# Editing an antibody Fv against C. elegans thymidylate kinase

The target is thymidylate kinase (dtmk-1) from Caenorhabditis elegans: MATDQKRGLLIVFEGLDRSGKSTQAKRLVESINKKSTESGDASSSPSAVLQAFPDRSSSIGKLIDQYLRKEIDMDEHALHLLFSADRFSKNQMIRDNIAKGIDVICDRYCYSGVAYSLAKGLPEQWVRSSDVGLPKPDAVLFFDVSPEVAAQRGGFGEERLETATIQQKVAAVMPTLRDDAYWKTVNADGDLDSVEKNVFRIYENLDREKPFESLEKI

The starting Fv is: VH: QITLKESGPTLVKPTQTLTLTCTVSGFSLRSYGVHWIRQPPGKALEWLGVIYSGGSTDYNAAFMSRLTITKDNSKNQVVLTMNNMDPVDTATYYCARKGYYGWGSYFDYWGQGTLVTVSS VL: DIQMTQSPSSLSASVGDRVTITCKASQDIYDYVAWYQQKPGKAPKLLIYDASNLETGVPDRFSGSGYGTDFTFTISSLQPEDIATYFCQQYDNYPLTFGQGTKLEIK

Backbone model:
Amino acid sequence: MATDQKRGLLIVFEGLDRSGKSTQAKRLVESINKKSTESGDASSSPSAVLQAFPDRSSSIGKLIDQYLRKEIDMDEHALHLLFSADRFSKNQMIRDNIAKGIDVICDRYCYSGVAYSLAKGLPEQWVRSSDVGLPKPDAVLFFDVSPEVAAQRGGFGEERLETATIQQKVAAVMPTLRDDAYWKTVNADGDLDSVEKNVFRIYENLDREKPFESLEKI
Amino acid sequence: QITLKESGPTLVKPTQTLTLTCTVSGFSLRSYGVHWIRQPPGKALEWLGVIYSGGSTDYNAAFMSRLTITKDNSKNQVVLTMNNMDPVDTATYYCARKGYYGWGSYFDYWGQGTLVTVSS
Amino acid sequence: DIQMTQSPSSLSASVGDRVTITCKASQDIYDYVAWYQQKPGKAPKLLIYDASNLETGVPDRFSGSGYGTDFTFTISSLQPEDIATYFCQQYDNYPLTFGQGTKLEIK
Repeated sequence: MATDQKRGLLIVFEGLDRSGKSTQAKRLVESINKKSTESGDASSSPSAVLQAFPDRSSSIGKLIDQYLRKEIDMDEHALHLLFSADRFSKNQMIRDNIAKGIDVICDRYCYSGVAYSLAKGLPEQWVRSSDVGLPKPDAVLFFDVSPEVAAQRGGFGEERLETATIQQKVAAVMPTLRDDAYWKTVNADGDLDSVEKNVFRIYENLDREKPFESLEKI
Repeated sequence: QITLKESGPTLVKPTQTLTLTCTVSGFSLRSYGVHWIRQPPGKALEWLGVIYSGGSTDYNAAFMSRLTITKDNSKNQVVLTMNNMDPVDTATYYCARKGYYGWGSYFDYWGQGTLVTVSS
Repeated sequence: DIQMTQSPSSLSASVGDRVTITCKASQDIYDYVAWYQQKPGKAPKLLIYDASNLETGVPDRFSGSGYGTDFTFTISSLQPEDIATYFCQQYDNYPLTFGQGTKLEIK
């Protein structure tokens, strides 16, 4: 492996359901890896990976999936901690990829966990404490979509957290989590191709001088 | 009604410390960072620094040895402290808010500015 | 530091004229350029961001273009209320830097 003194970036995509963020996360990973291949990099390792939260394929994620599909009930505090545990279960994988110079694109992160639990009325200090120690993102792209555009993007409300009432409460909480030192608001009302171009421009302009520094913690 | 307003002394003697307060309304300092920019008479604007909504700061390297930006979210106030003032620091001082969209720091709302004169 | 070289420094034009002001960056800054209007004794007002995006509430006679190092600001038909100083700003890297301004007067 060629010596690369630059670490990968941790980039988090956040937003309400039907904001297009999941599609954009996939497109960004594909674009990064396509450009790596076109530059003649013969490495079998990808230049970027996608990590969704919750990870519904993991042991913890399967319990969360059962809750979301309305197959089981659980205490809201227990659910909050399961979402946090799911993120911590990937902590080392994220750090290892970053150390290898591989970008990690997360579809949701602790900001979703905090926003949904605050929307349910759980105590703020308690809710914020469980994710302390996770790697801090280099950037959070928050996909802001109008209710009108979100409503027209298809199926809505099939899972437990997809109701209009919960989404409205989450939308009210998300601004309180913003830190414009590393959060970027993306106007997601445009068509998917125009939003994709803006997302890739943001990615290209991220400060890579950080690769000589340790990834910070939340 | 988004507003920012600078307040503080208009006259400072050389070597003294300048303290300016930016009072904001119509938005939360928990959601938006605030920048300080100054304009010497007849010259271009100079960016001084920022305090982000999360409380971290970045400073222009030219001023960072004597510049501190702090805030109090509950009072809607951002405070600029600049040590060891010199006559060349005579300028109109502005506070400004970063625009909502985009990654970069362009400024959608500015305070009206306060002229600070540094002279004996 | 990225230098923003603005020209002209002053400009005199008639109502209805097309006015063009330019900024040149000392390095590639993509489209991370904003344009401001500042009237005497008043705060700067944002007109354009990301080189070409018109800020909400700004009349469409104002426009911007450019990418890389060369940027242009245009007033398509000058109005009496457009008397002001206009300046550009780059926000690709810290420190944020500004052009020295163009003072626009009506003949």

Residues are numbered sequentially along each chain, not by an antibody scheme. H: and L: mark the binder's heavy and light chains, and target residues have no prefix. Structures and binding outcomes alike are predictions from a modeled interface, not measurements.

The site runs from Pro175 through a charged loop, Arg178 to Ala181, into a strand, Lys184 to Asn187, with Asp144 nearby and a helix presenting Arg201, Ile202 and Asn205. In the starting model, H:Ser31, H:Gly33, H:Ser53 and H:Gly54 hydrogen-bond to the loop, and H:Tyr52 rests against it. CDR-H3 covers the strand with H:Tyr100, H:Tyr101 and H:Gly102, while H:Trp103 reaches across to the helix. There L:Asp31 forms a salt bridge with Arg201, alongside L:Tyr32.

## The heavy chain around Arg178 and Asp180

The first mutant is H:R30S/H:S31T. Predicted binding is essentially unchanged, so the starting design stays. H:30 only grazes Arg178, whether it is arginine or serine. H:Thr31 keeps the backbone hydrogen bond to Arg178 but lacks the serine's bond to the Pro175 backbone. Farther off, H:Trp103 gains contact with Asn205 and H:Tyr100 loses its bond to Asp144.

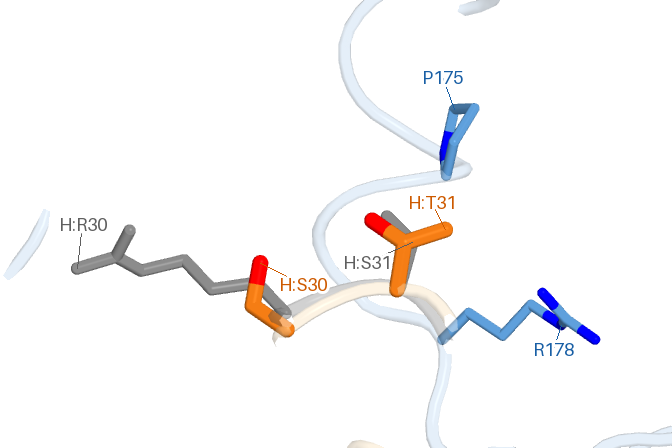
H:S31T and H:R30S are shown with Pro175 and Arg178, with old side chains in gray, new ones in orange and target residues in blue. In every panel, a dashed line is a polar contact in that particular model; a bond that most other predictions lack is treated as absent in the text.

H:R30S/H:S105N is expected to enhance affinity, and it becomes the best design so far. H:Ser30 again just brushes Arg178, and H:105 has no lasting target contact before or after. The gains lie elsewhere: H:Lys98 settles against Asp180, H:Trp103 against Asn205 and L:Tyr67 against Arg201. Since the previous mutant also carries H:R30S, the asparagine is the likelier cause, perhaps through the shape of CDR-H3, but it is never tested alone.

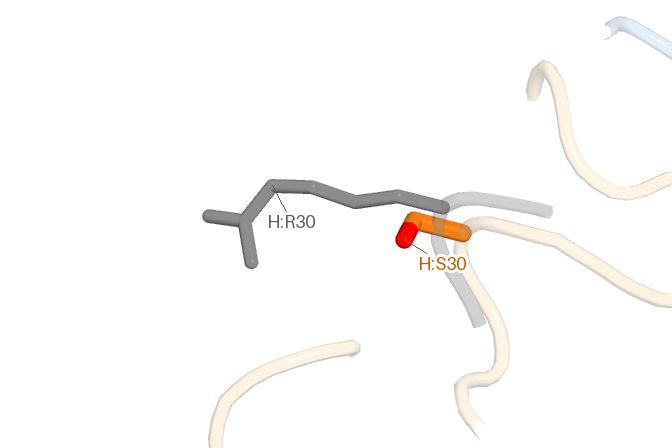
H:R30S is shown in close-up, with no target residue near enough to draw.

With H:G99D/H:N105S, predicted binding is reduced. H:Gly99 lies at the edge of Arg178, so an aspartate might seem placed for a salt bridge, but it finds no stable partner on the target. H:Tyr100 loses its hydrogen bonds to Asp144 and Thr185, and H:Lys98 leaves Asp180 and sits near the like charge of Arg178. Added packing by H:Tyr101 and H:Trp103 apparently does not compensate. The loop may need glycine's flexibility, though the return to H:Ser105 could also account for the loss.

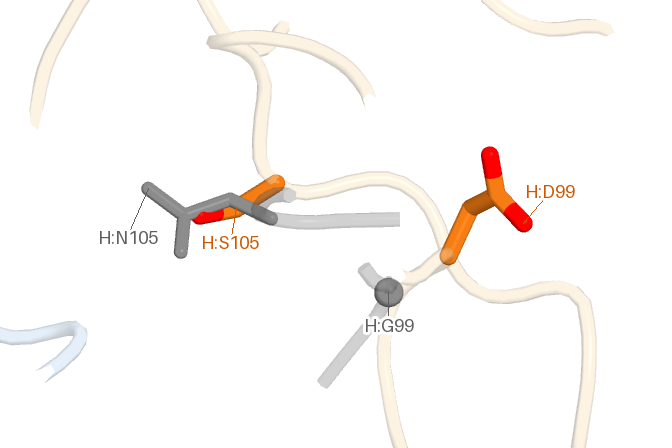
H:G99D and H:N105S are shown, with no target residue in drawing range.

H:N105S/H:Y106H is expected to be a weaker binder, though with some doubt, and is set aside. Neither position holds the target in either form. H:Lys98 again trades Asp180 for the neighborhood of Arg178, which suggests that the shared edit at H:105 influences where this lysine sits. The histidine's own effect cannot be separated out.

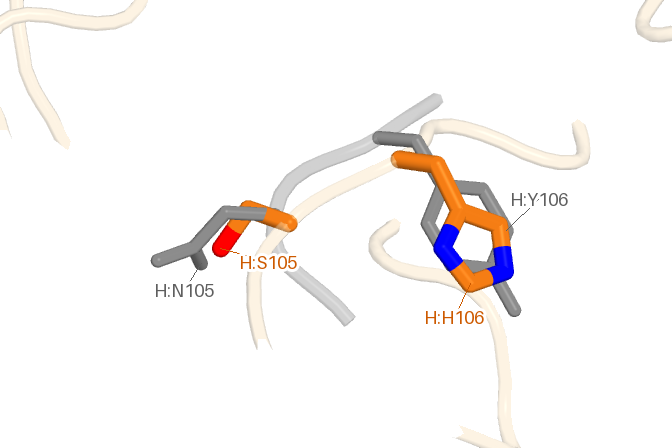
H:N105S and H:Y106H are shown, with no target residue close enough to include.

For H:S31Y/H:N105S, the predicted effect is strongly negative. In the best design so far, H:Ser31 only skims Arg178 and Asp180. The tyrosine makes more contact, lying against Pro175 and Thr176 while its backbone bonds to Arg178. H:Lys98 shifts as before, but the contacts do not explain so large a drop. A bulky ring may be costly to fit where the small threonine is tolerated.

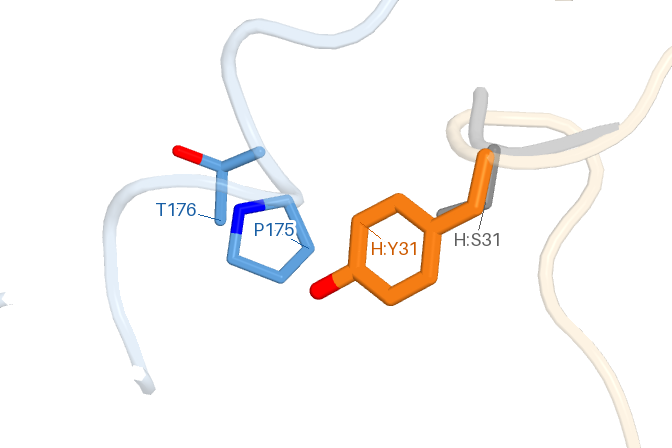
H:S31Y is shown beside Pro175 and Thr176.

## CDR-H2 and the tip of CDR-H3

Next comes H:S53T/H:N105S, for which predicted binding is far weaker. H:Ser53 hydrogen-bonds to the backbones of Arg178 and Asp180 and also engages the Asp180 side chain. Threonine keeps the hydroxyl, but its extra methyl group may not fit so close a polar network. The mutant cannot be placed reliably on the target, so this remains an inference. The other mutants that restore H:Ser105 can all be placed, which casts suspicion on the threonine.

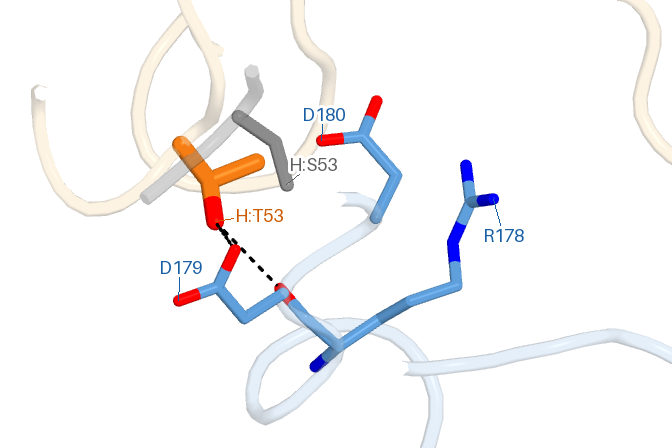
H:S53T is shown with Arg178, Asp179 and Asp180.

H:G102M/H:W103L is expected to reduce affinity greatly, and it too is dropped. H:Gly102 pairs backbone to backbone with Thr185, and H:Trp103 spreads over Lys184, Asn205 and Leu206. After the edits, the model gives no trustworthy arrangement of the complex. Methionine plausibly obstructs the close approach to the strand, and leucine offers less surface than an indole, but either edit could dominate.

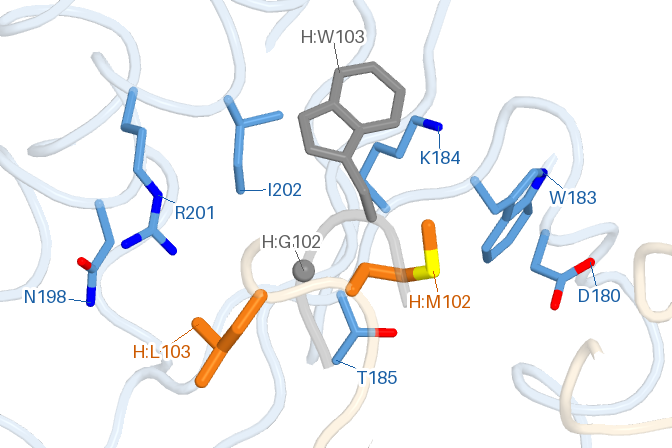
H:G102M and H:W103L are shown among target residues including Lys184, Thr185, Arg201 and Ile202.

## Behind the contact surface

H:H35N/L:Y91H is expected to be a much stronger binder and becomes the best design so far. Neither position makes persistent contact with the target, before or after, and the only other change is that L:Tyr67 leaves Arg201. The contacts therefore do not explain the gain. In antibodies these positions usually lie where the variable domains meet beneath CDR-H3, so smaller polar residues might seat that loop better. The credit belongs to the pair.

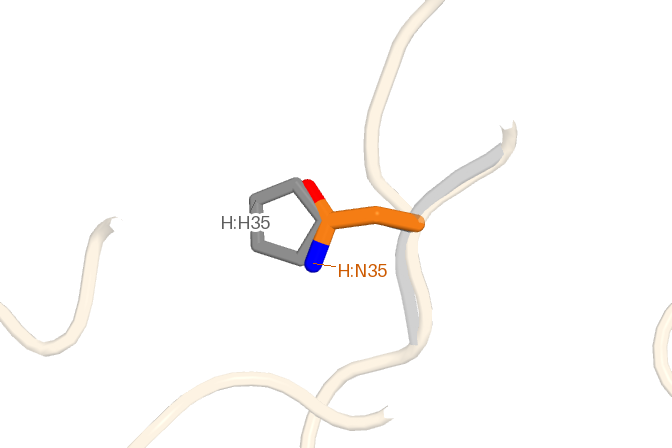
H:H35N is shown in close-up, with no target residue near enough to appear.

## The light chain and the rim

With H:D58K/L:D92N/L:N93S, predicted binding is about the same, and the edits are not kept. L:Asn92 preserves the aspartate's backbone and side-chain hydrogen bonds to Asn205 and adds a bond to Arg208. L:Tyr30 also bonds to Arg208, and H:Lys98 to the Asp180 backbone. L:Ser93 comes just within reach of Glu209, while H:58 stays off the target. The new bonds may do little more than replace bonds to water.

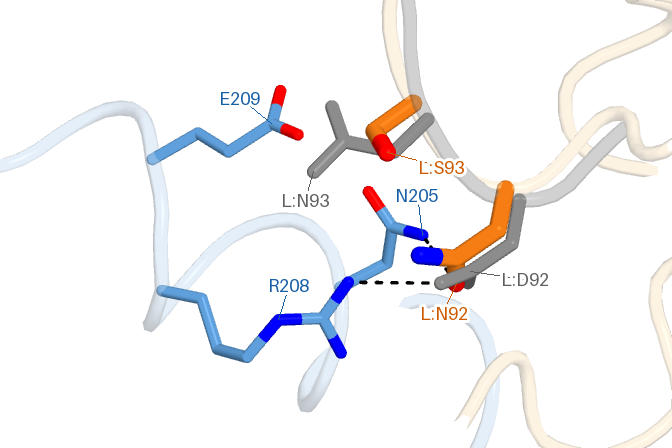
L:D92N and L:N93S are shown with Asn205, Arg208 and Glu209.

The predicted effect of H:N105D/L:N53Y/L:L96W is neutral, leaving the best design so far in place. None of the original residues engages the target, and of the new ones only L:Tyr53 reaches it, glancing off Asn198. The hydrogen bond to Asp144 passes from H:Tyr100 to H:Tyr101, which now also leans on that residue. Meanwhile Arg201 loses its packing with L:Asp31 and its backbone's bond to L:Tyr32.

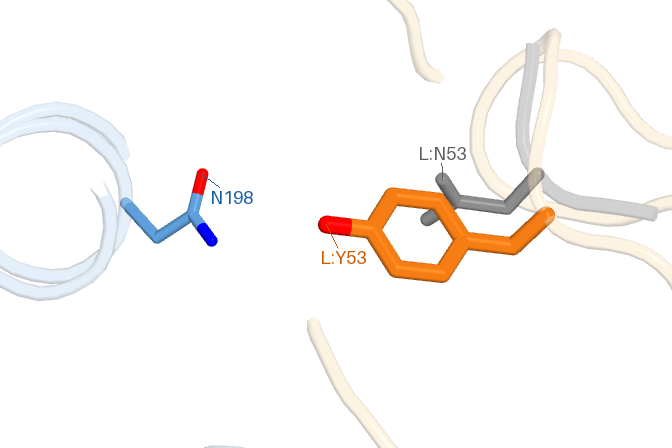
L:N53Y is shown next to Asn198.

For H:N105D/L:N93S/L:L96W, predicted binding is slightly improved, making this the best design so far. The edited positions have no steady hold on the target in either form. As in the previous mutant, H:Tyr101 takes over the bond to Asp144 and the same Arg201 contacts go, so the shared H:N105D/L:L96W pair probably drives the rearrangement. This mutant differs in keeping L:Asn53 and taking L:Ser93, and its small advantage has no clear source in the contacts.

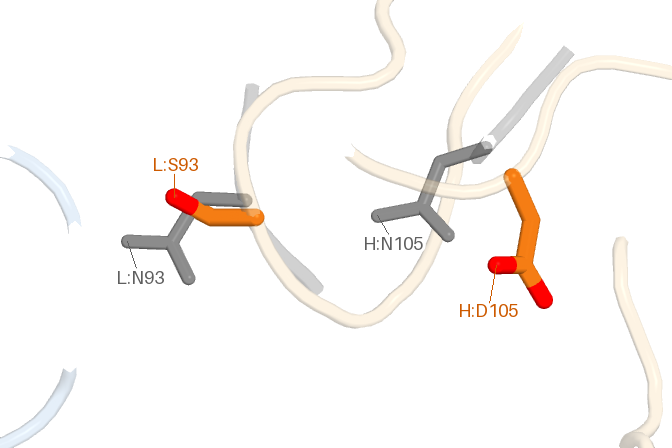
L:N93S and H:N105D are shown, with no target residue close enough to draw.

H:S31T/L:S93N leaves predicted binding effectively unchanged and is not carried forward. H:Thr31 retains the backbone bond to Arg178 and this time adds a bond to the Pro175 backbone, while H:Lys98 comes near the positive charge of Arg178. L:93 remains out of contact. Threonine at H:31 again looks tolerable, and serine at L:93 does not appear essential.

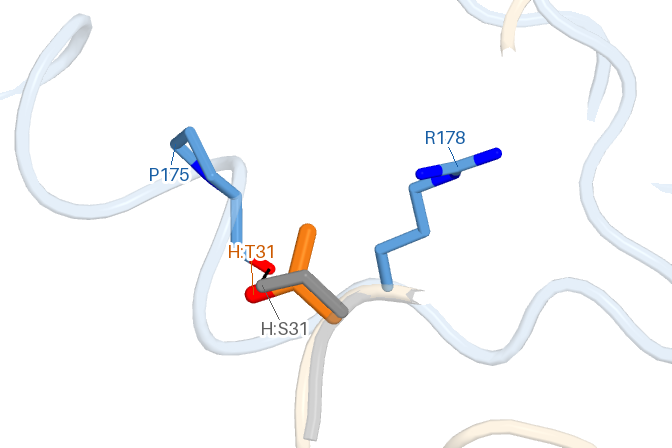
H:S31T is shown with Pro175 and Arg178.

## Asn205 and the neighboring strand

H:D58K/L:D92N is expected to leave affinity about where it is, so the design stands. L:Asn92 keeps the side-chain bond to Asn205 but loses the backbone bond, and L:Tyr30 moves against Asn205. An amide can partner asparagine much as a carboxylate can, so the negative charge seems dispensable. H:58 makes no lasting contact with either charge.

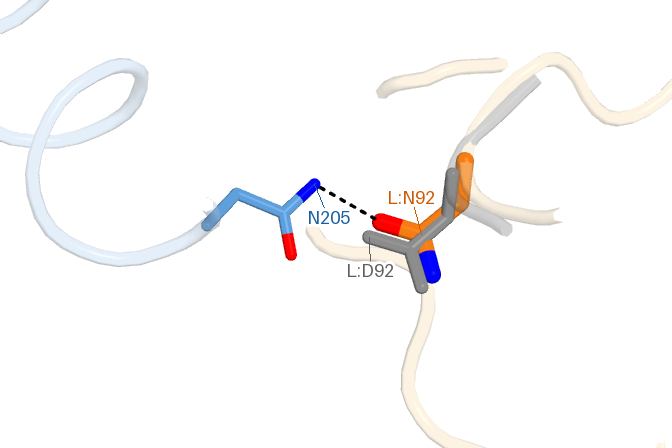
L:D92N is shown beside Asn205.

With H:K98Y/H:Y101S/L:D92H, predicted binding is much weaker. H:Tyr101 bonds to Asp144 and lies along Thr185, Val186 and Asn187, and serine keeps none of this. H:Tyr98 scarcely reaches Asp180, where the lysine rested, while L:His92 still bonds to Asn205 through its side chain. The damage spreads: H:Gly102 loses its pairing with Thr185, H:Ser53 a bond to Asp180, and H:Trp103 its contact with Leu206. New polar links, including a salt bridge from H:Asp105 to Lys184, do not make up for it. Loss of the H:Tyr101 ring is the most plausible cause, though it is not isolated.

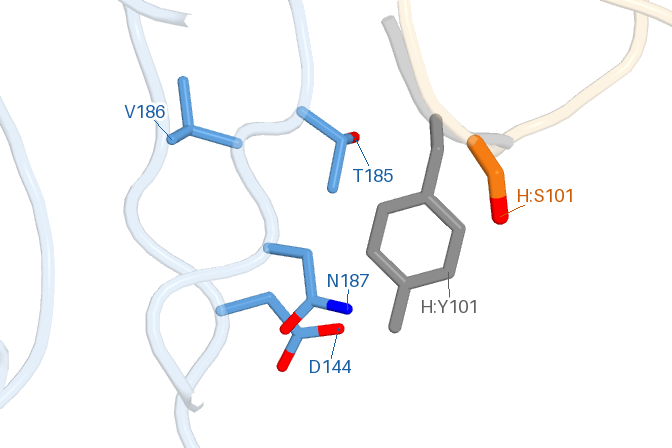
H:Y101S is shown with Asp144, Thr185, Val186 and Asn187.

For H:D58R/L:D92N/L:S93K, the predicted effect is negligible, and the edits are not kept. L:Asn92 again holds Asn205 by its side chain alone, while L:Tyr30 meets Asn205 and L:Tyr32 meets Arg201. Like the residues they replace, H:Arg58 and L:Lys93 find no regular partner, which may be why their charges matter so little.

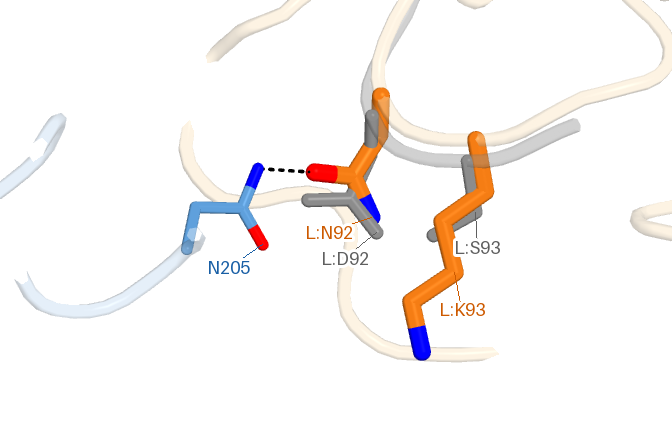
L:D92N and L:S93K are shown with Asn205.

## The whole interface

The best design overall carries H:R30S/H:H35N/H:S105D/L:Y91H/L:N93S/L:L96W. Its interface is modeled with confidence, and it is expected to be a far stronger binder than the starting Fv.

Its sequence is: VH: QITLKESGPTLVKPTQTLTLTCTVSGFSLSSYGVNWIRQPPGKALEWLGVIYSGGSTDYNAAFMSRLTITKDNSKNQVVLTMNNMDPVDTATYYCARKGYYGWGDYFDYWGQGTLVTVSS VL: DIQMTQSPSSLSASVGDRVTITCKASQDIYDYVAWYQQKPGKAPKLLIYDASNLETGVPDRFSGSGYGTDFTFTISSLQPEDIATYFCQQHDSYPWTFGQGTKLEIK

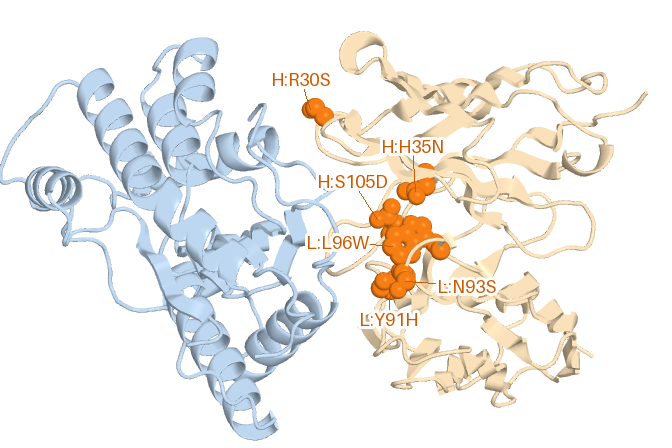
The final complex is shown with the target in pale blue, the binder in pale orange and side chains that differ from the start as orange spheres.

At the target's charged loop, the predictions favor small residues that bring backbone and hydroxyl groups close: H:Gly33, H:Ser53, H:Gly54, and serine or threonine at H:31. H:Tyr52 and H:Lys98 add packing against Asp180. Along the strand, they favor aromatic rings at H:100, H:101 and H:103 around a glycine at H:102 that pairs with Thr185. At the helix, the acidic L:Asp31 meets Arg201, and either aspartate or asparagine at L:92 serves for Asn205.

The predicted gains come from edits outside these main contacts, above all asparagine at H:35 together with histidine at L:91. Extra hydrogen bonds or positive charges at the rim bring no evident benefit. Although every mutant combines edits, the predictions argue against adding bulk at H:53, H:99 or H:102, placing a large ring at H:31, or shrinking H:Tyr101 or H:Trp103.